# Shaping a nanobody against Collinsella HPr

The target is the phosphocarrier protein HPr from an unclassified Collinsella, and the sequence shown may be one domain of it. The site combines a helical surface with a strand at the start of the chain.

Target sequence: MQTFVYEITDPAGLHARPATSIAAEASRWPCEIIVALDRTRDRVSACDLMGLMGLDARQGDRLQVSADGSRASEALASLLPVFDF

Starting nanobody: QVQLQESGGGLVQAGGSLRLSCAASGTTVSINALGWYRQAPGKERELVAGIFDGGRLYYADSVKGRFTISRDNAKNTVYLQMNSLKPEDTAVYYCAVLEPIDEDTGILYAYWGQGTQVTVSS

In silico complex, binder last:
Amino acid sequence: MQTFVYEITDPAGLHARPATSIAAEASRWPCEIIVALDRTRDRVSACDLMGLMGLDARQGDRLQVSADGSRASEALASLLPVFDF
Amino acid sequence: QVQLQESGGGLVQAGGSLRLSCAASGTTVSINALGWYRQAPGKERELVAGIFDGGRLYYADSVKGRFTISRDNAKNTVYLQMNSLKPEDTAVYYCAVLEPIDEDTGILYAYWGQGTQVTVSS
Repeated sequence: MQTFVYEITDPAGLHARPATSIAAEASRWPCEIIVALDRTRDRVSACDLMGLMGLDARQGDRLQVSADGSRASEALASLLPVFDF
Repeated sequence: QVQLQESGGGLVQAGGSLRLSCAASGTTVSINALGWYRQAPGKERELVAGIFDGGRLYYADSVKGRFTISRDNAKNTVYLQMNSLKPEDTAVYYCAVLEPIDEDTGILYAYWGQGTQVTVSS
């Protein structure tokens, strides 16, 4: 299992546009991909658009993005530029 | 701590070739996962090619057979050989690495270069 950390800079937080992009990209990969919010300890599948929106992640929050299973490293690398909000 | 410097970009005619270099410096000499990304005007940055665990290589479908990623560990440098270039390959190309924040946890932080412009004229 590999994990990268991302800090949200967008005043709107993890809003619909980035959540949609995350879910679309994560769904391309066969591995399990989890987004966790440090502030609340909540964890959701990166493929779950409703779950991502439900995190209520805000500017300044830290997200941990983890992948485990087949092609996990490639999946995280592909997701890296999607975390730009 | 990690600093990345891309070079090798420029203007080239369609069908031509360029070789990009990404030199890494700082307190770490080990590159665990690394990739080349590109961002065309008005588009999102995308992964183009990467080197991952065990030397596994990844290429986006749009560049397979034309681009080759490689590294020289002695020089702490990663290369992207771009052949048969097309106008749609025009973009700013970035290298990125994922490095451990803490060796015990294995949690990674992403480091980006400043980018190098590649322009392919028809």

All structures here are modelled, so every effect on binding is a prediction rather than a measurement. Numbering runs sequentially along each chain and follows no antibody scheme. Every swap is made in the nanobody, and each trial is compared with the current lead, the best design so far. CDR1, CDR2 and CDR3 are the nanobody's variable loops.

## 1. What does lysine in place of Arg56 do?

Result: Predicted binding is about the same, and the starting design remains the current lead. Arg56 in CDR2 forms a salt bridge with target Glu74. Lysine keeps the positive charge but finds no lasting partner, which suggests that this bridge contributes little.

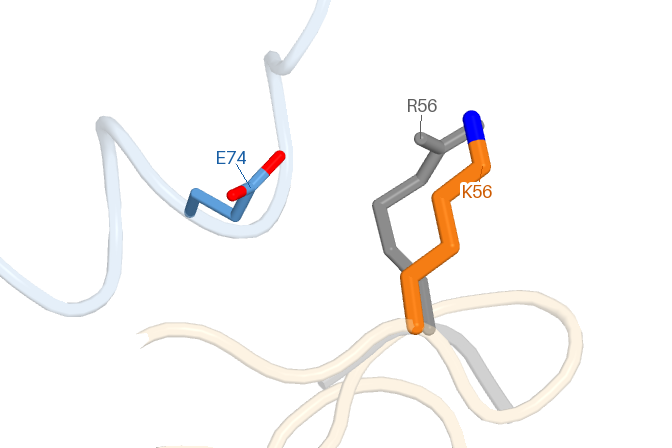
Lysine in place of Arg56 near target Glu74, with the old side chain gray, the new one orange and the target residue blue. Here and below, any dashes link polar atoms that lie close in one sampled model; some don't hold up in repeat predictions, and the text doesn't count them.

## 2. What follows from phenylalanine in place of both Gly106 and Tyr109?

Result: The pair weakens predicted binding. In CDR3, Gly106 only grazes target Thr3, and Tyr109 only grazes target Val5. The variant cannot be placed reliably on the target. A ring at 106 may crowd or restrict the loop, but neither swap is tested alone.

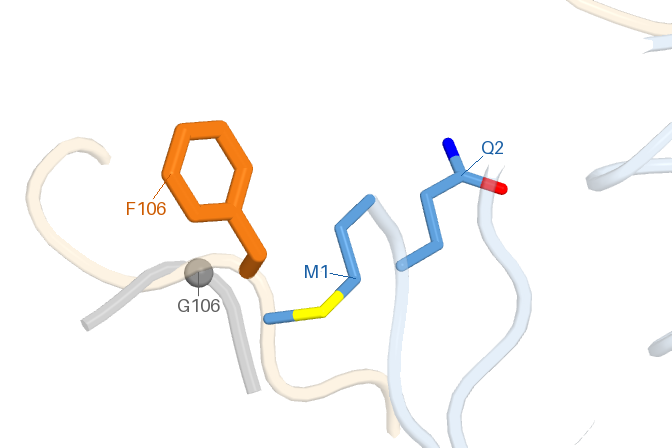
Phenylalanine in place of Gly106, with target Met1 and Gln2.

## 3. How does alanine in place of Leu108 fare?

Result: Predicted binding is far weaker. Leu108 in CDR3 makes backbone hydrogen bonds with target Thr3 and Val5, and the variant has no dependable pose. Alanine has the same backbone groups, so the larger side chain may help hold them against the target strand.

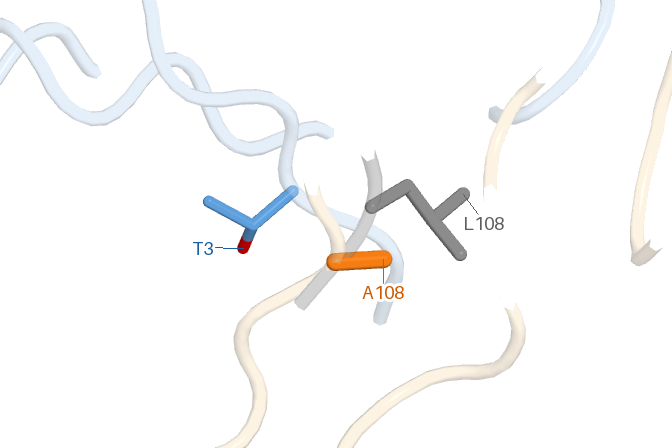
Alanine in place of Leu108, beside target Thr3.

## 4. What about arginine in place of Tyr58, with valine in place of Ile107?

Result: Together they give weaker predicted binding. Tyr58 in CDR2 rests against target Trp29 and Glu74, while Ile107 in CDR3 lies against target Thr3 and Val5. The variant's placement is uncertain. Losing the ring or shortening the hydrophobic side chain could each cost packing.

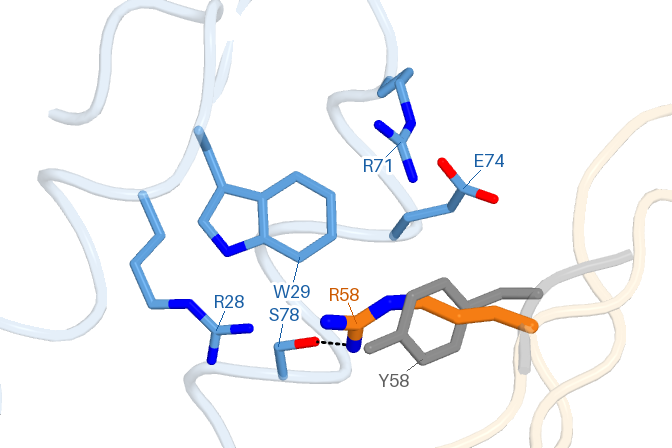
Arginine in place of Tyr58, near target Arg28, Trp29 and Glu74.

## 5. What happens with glycine in place of Asp53?

Result: Binding is predicted to be weaker. Asp53 in CDR2 hydrogen-bonds to target Gln2. Glycine removes the polar side chain and may loosen the loop, though the modelled complex is too uncertain to show which matters.

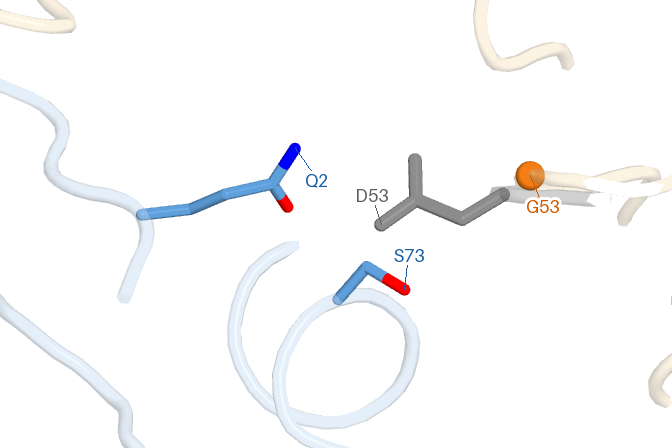
Glycine in place of Asp53, with target Gln2 and Ser73.

## 6. What does glycine in place of Tyr109 change?

Result: Predicted binding is far stronger, and this variant becomes the current lead. Tyrosine only brushes target Val5, and glycine has no steady contact, but the surrounding interface adjusts. Binder Leu98 now also meets target Ala77, and binder Leu108 packs against target Gln2. Hydrogen bonds from Asp53 to target Gln2 and from Leu108 to target Val5 are lost. Removing the ring plausibly lets CDR3 settle more comfortably.

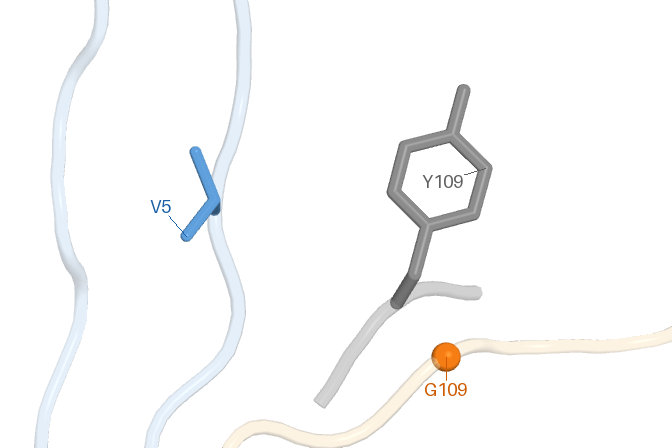
Glycine in place of Tyr109, near target Val5.

## 7. How does valine in place of Leu108 fare?

Result: The swap strengthens predicted binding and joins Gly109 in the current lead. Valine gives up leucine's contact with target Gln2 but keeps the backbone hydrogen bond to target Thr3, and binder Gly106 gains one to the same residue. Valine branches close to the backbone and favors an extended strand, which may explain why it suits this position while alanine does not.

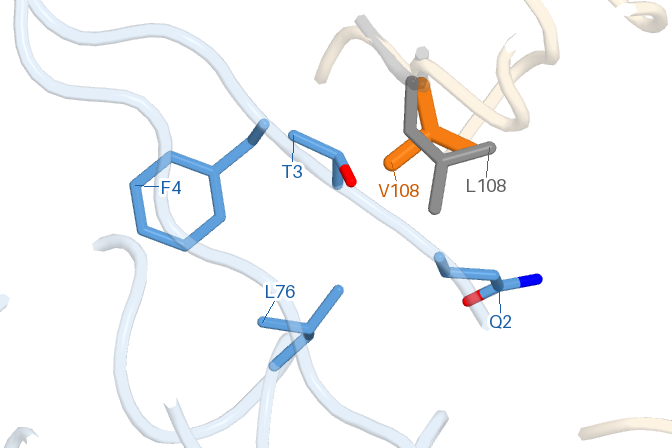
Valine in place of Leu108, with target Gln2, Thr3, Phe4 and Leu76.

## 8. What comes of tyrosine in place of Phe52 and methionine in place of Tyr58?

Result: Predicted binding becomes much weaker. Phe52 in CDR2 covers target Ser73, Glu74 and Ala77, and tyrosine loses the Ser73 contact. Methionine still touches target Trp29 but lacks Tyr58's packing on target Glu74 and its hydrogen bond, present in this lead, to target Arg28. Other contacts come and go, so the loss cannot be assigned to either swap from this trial.

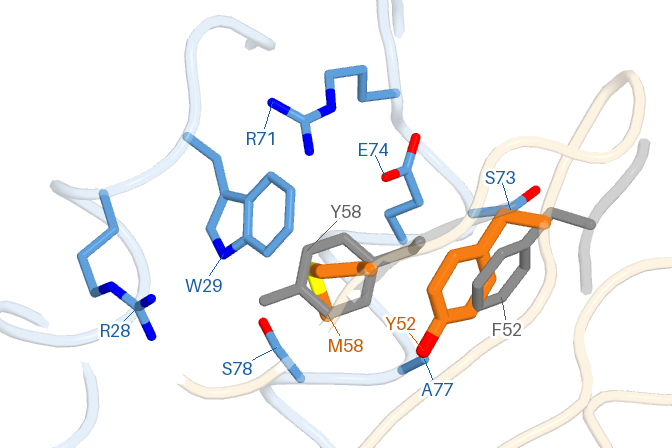
Tyrosine in place of Phe52 and methionine in place of Tyr58, near target Arg28, Trp29, Ser73, Glu74 and Ala77.

## 9. What does alanine in place of Pro100 do?

Result: Far weaker binding is predicted. Neither residue holds a contact with the target, yet binder Ile107 loses its packing on target Thr3 while binder Trp112 gains contact with target Leu80. Proline's rigid ring may help set the shape of CDR3.

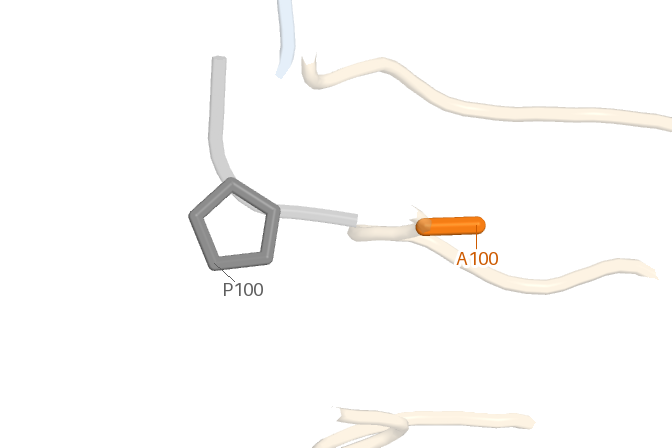
Alanine in place of Pro100, with the old binder laid onto the new pose and no target residue close enough to draw.

## 10. What about glutamate in place of Val108, with phenylalanine in place of Ala110?

Result: This pair makes predicted binding far weaker. Val108 pairs with the backbone of target Thr3, and Ala110 sits against target Leu80. No reliable pose emerges afterward. A charge beside the strand, a bulky ring in alanine's space, or both could be responsible.

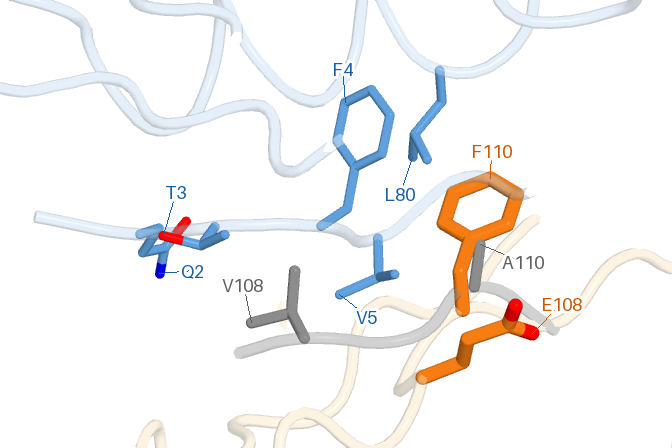
Glutamate in place of Val108 and phenylalanine in place of Ala110, laid onto the earlier pose near target Thr3, Val5 and Leu80.

## 11. What happens with aspartate in place of Leu57?

Result: Predicted binding is weaker. This CDR2 position has no steady contact with the target before or after, so the contacts do not explain the loss.

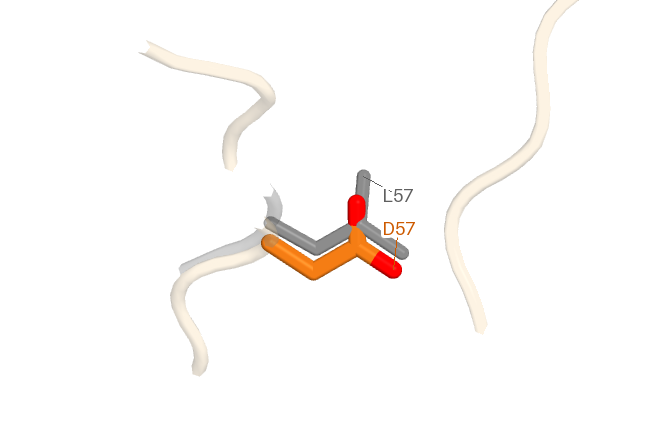
Aspartate in place of Leu57, with no target residue close enough to draw.

## 12. How does asparagine in place of Asp53 fare?

Result: The swap weakens predicted binding. In the current lead, Asp53 hydrogen-bonds to target Ser73, a contact asparagine does not keep. The two are similar in size, so the charged carboxylate may be the better acceptor here, consistent with the loss seen for glycine.

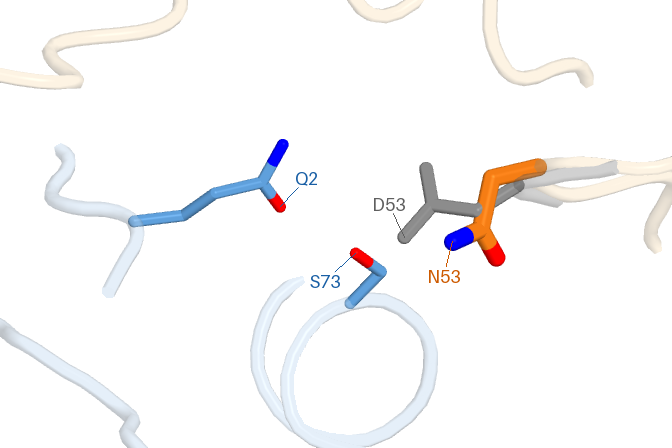
Asparagine in place of Asp53, with target Gln2 and Ser73.

## 13. What does leucine in place of Phe52 change?

Result: Binding is predicted to be much weaker. Phenylalanine lies across target Ser73, Glu74 and Ala77, whereas the leucine variant has no trustworthy placement. Hydrophobic character alone seems insufficient, and the broad, flat ring may be what fits this helix.

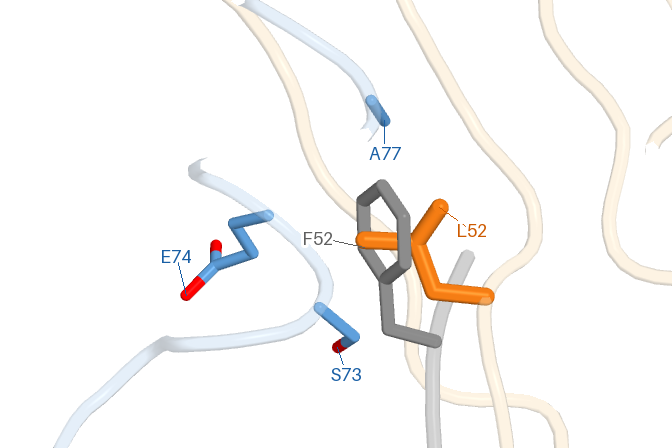
Leucine in place of Phe52, beside target Ser73, Glu74 and Ala77.

## 14. What comes of serine in place of Ala33 and lysine in place of Gly109?

Result: Predicted binding is stronger, and both swaps enter the current lead. Neither position 33 in CDR1 nor 109 in CDR3 steadily touches the target before or after, so the contacts leave the gain unexplained and neither swap can be credited alone. That lysine is tolerated suggests the earlier gain at 109 owes more to removing tyrosine than to glycine's flexibility.

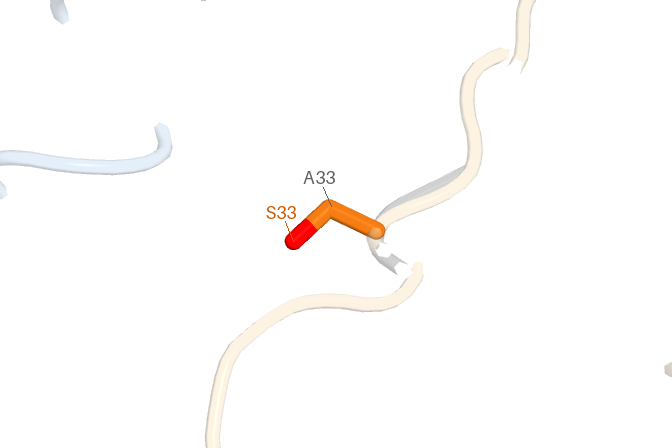
Serine in place of Ala33, with no target residue close enough to draw.

## 15. What does arginine in place of Phe52 do?

Result: Predicted binding is far weaker. The ring that covers target Ser73, Glu74 and Ala77 is gone, and the pose is uncertain. Arginine could in principle pair with target Glu74, but that possibility apparently does not make up for the nonpolar packing.

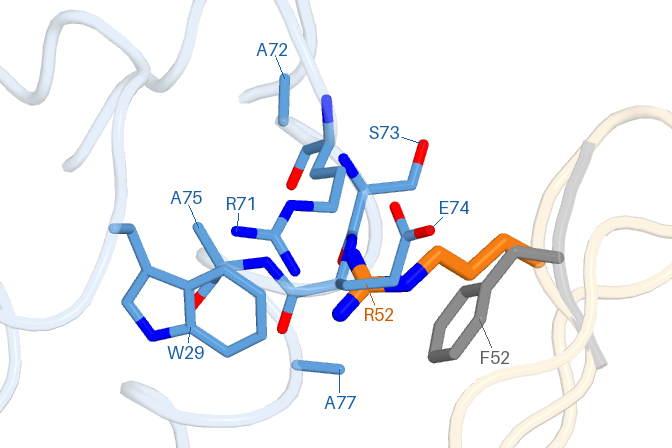
Arginine in place of Phe52, laid onto the earlier pose near target Ser73, Glu74 and Ala77.

## 16. What happens with lysine in place of Phe52?

Result: Much weaker binding is again predicted. No dependable arrangement replaces phenylalanine's contacts with the helix. A flexible, charged chain is probably costly to bury against target Ala77.

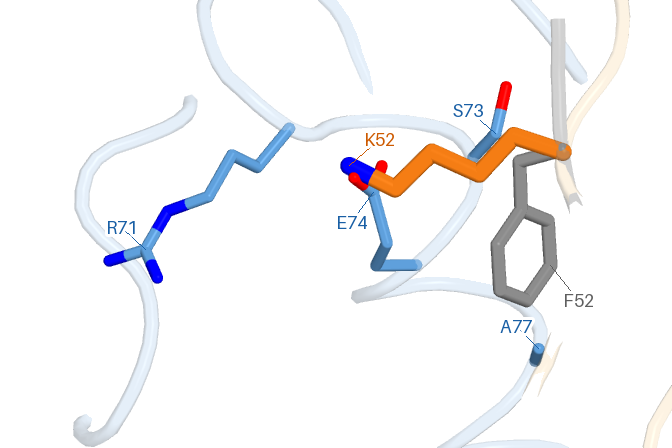
Lysine in place of Phe52, laid onto the earlier pose near target Arg71, Ser73, Glu74 and Ala77.

## 17. How does tyrosine in place of Phe52 fare on its own?

Result: It leaves predicted binding far weaker. The pose shifts, position 52 loses its steady contacts, and the hydrogen bond from binder Glu44 to target Ser21 disappears. Tyrosine adds only a hydroxyl, which suggests that the site lacks room or a partner for it. This swap alone could account for the loss in trial 8.

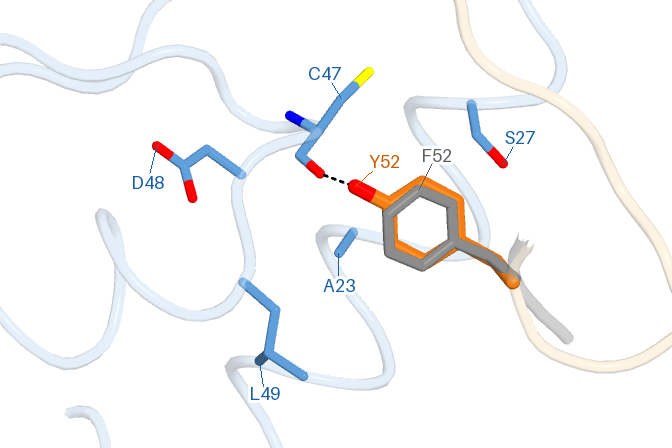
Tyrosine in place of Phe52, with the old binder laid onto the new pose near target Ala23, Ser27, Cys47, Asp48 and Leu49.

## The best design

The design from trial 14 is the best overall, with far stronger predicted binding than the start and a confidently modelled interface. It carries serine in place of Ala33, valine in place of Leu108 and lysine in place of Tyr109.

Final nanobody: QVQLQESGGGLVQAGGSLRLSCAASGTTVSINSLGWYRQAPGKERELVAGIFDGGRLYYADSVKGRFTISRDNAKNTVYLQMNSLKPEDTAVYYCAVLEPIDEDTGIVKAYWGQGTQVTVSS

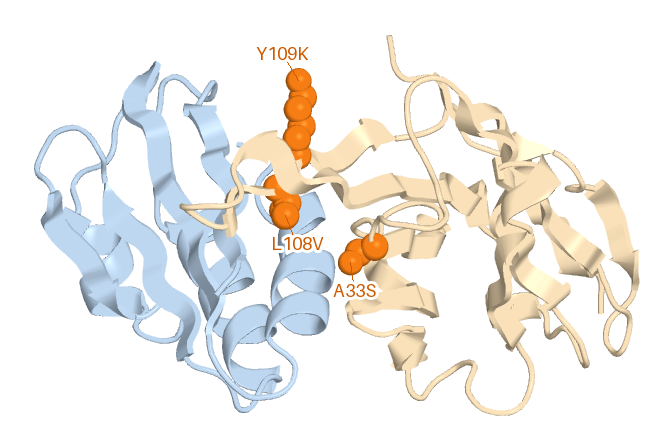
The final complex, with the target pale blue, the binder pale orange and side chains that differ from the start as orange spheres.

## What this target wants from a binder

On the helical surface, the predictions favor phenylalanine at binder position 52, against target Ser73, Glu74 and Ala77. They also favor aspartate at 53 as a partner for target Ser73. Binder Tyr58, against target Trp29, seems worth keeping, although it is only changed in paired swaps. Binder Tyr37, Arg45, Leu47, Leu98 and Ala110 together cover target Ala77, Ser78, Leu80 and Pro81, but none is tested alone.

Along the strand, the predictions favor backbone pairing from binder Gly106 and Val108 to target Thr3, with binder Ile107 packing alongside. Valine is the best residue tried at 108, and the higher-ranked designs have glycine or lysine at 109 instead of an aromatic ring.

The swaps to avoid, on these predictions, are leucine, tyrosine or a positive charge at 52, glycine or asparagine at 53, and alanine at 108. Binder Pro100 and Leu57 also deserve care, since the swaps tried there weaken predicted binding even though neither steadily touches the target.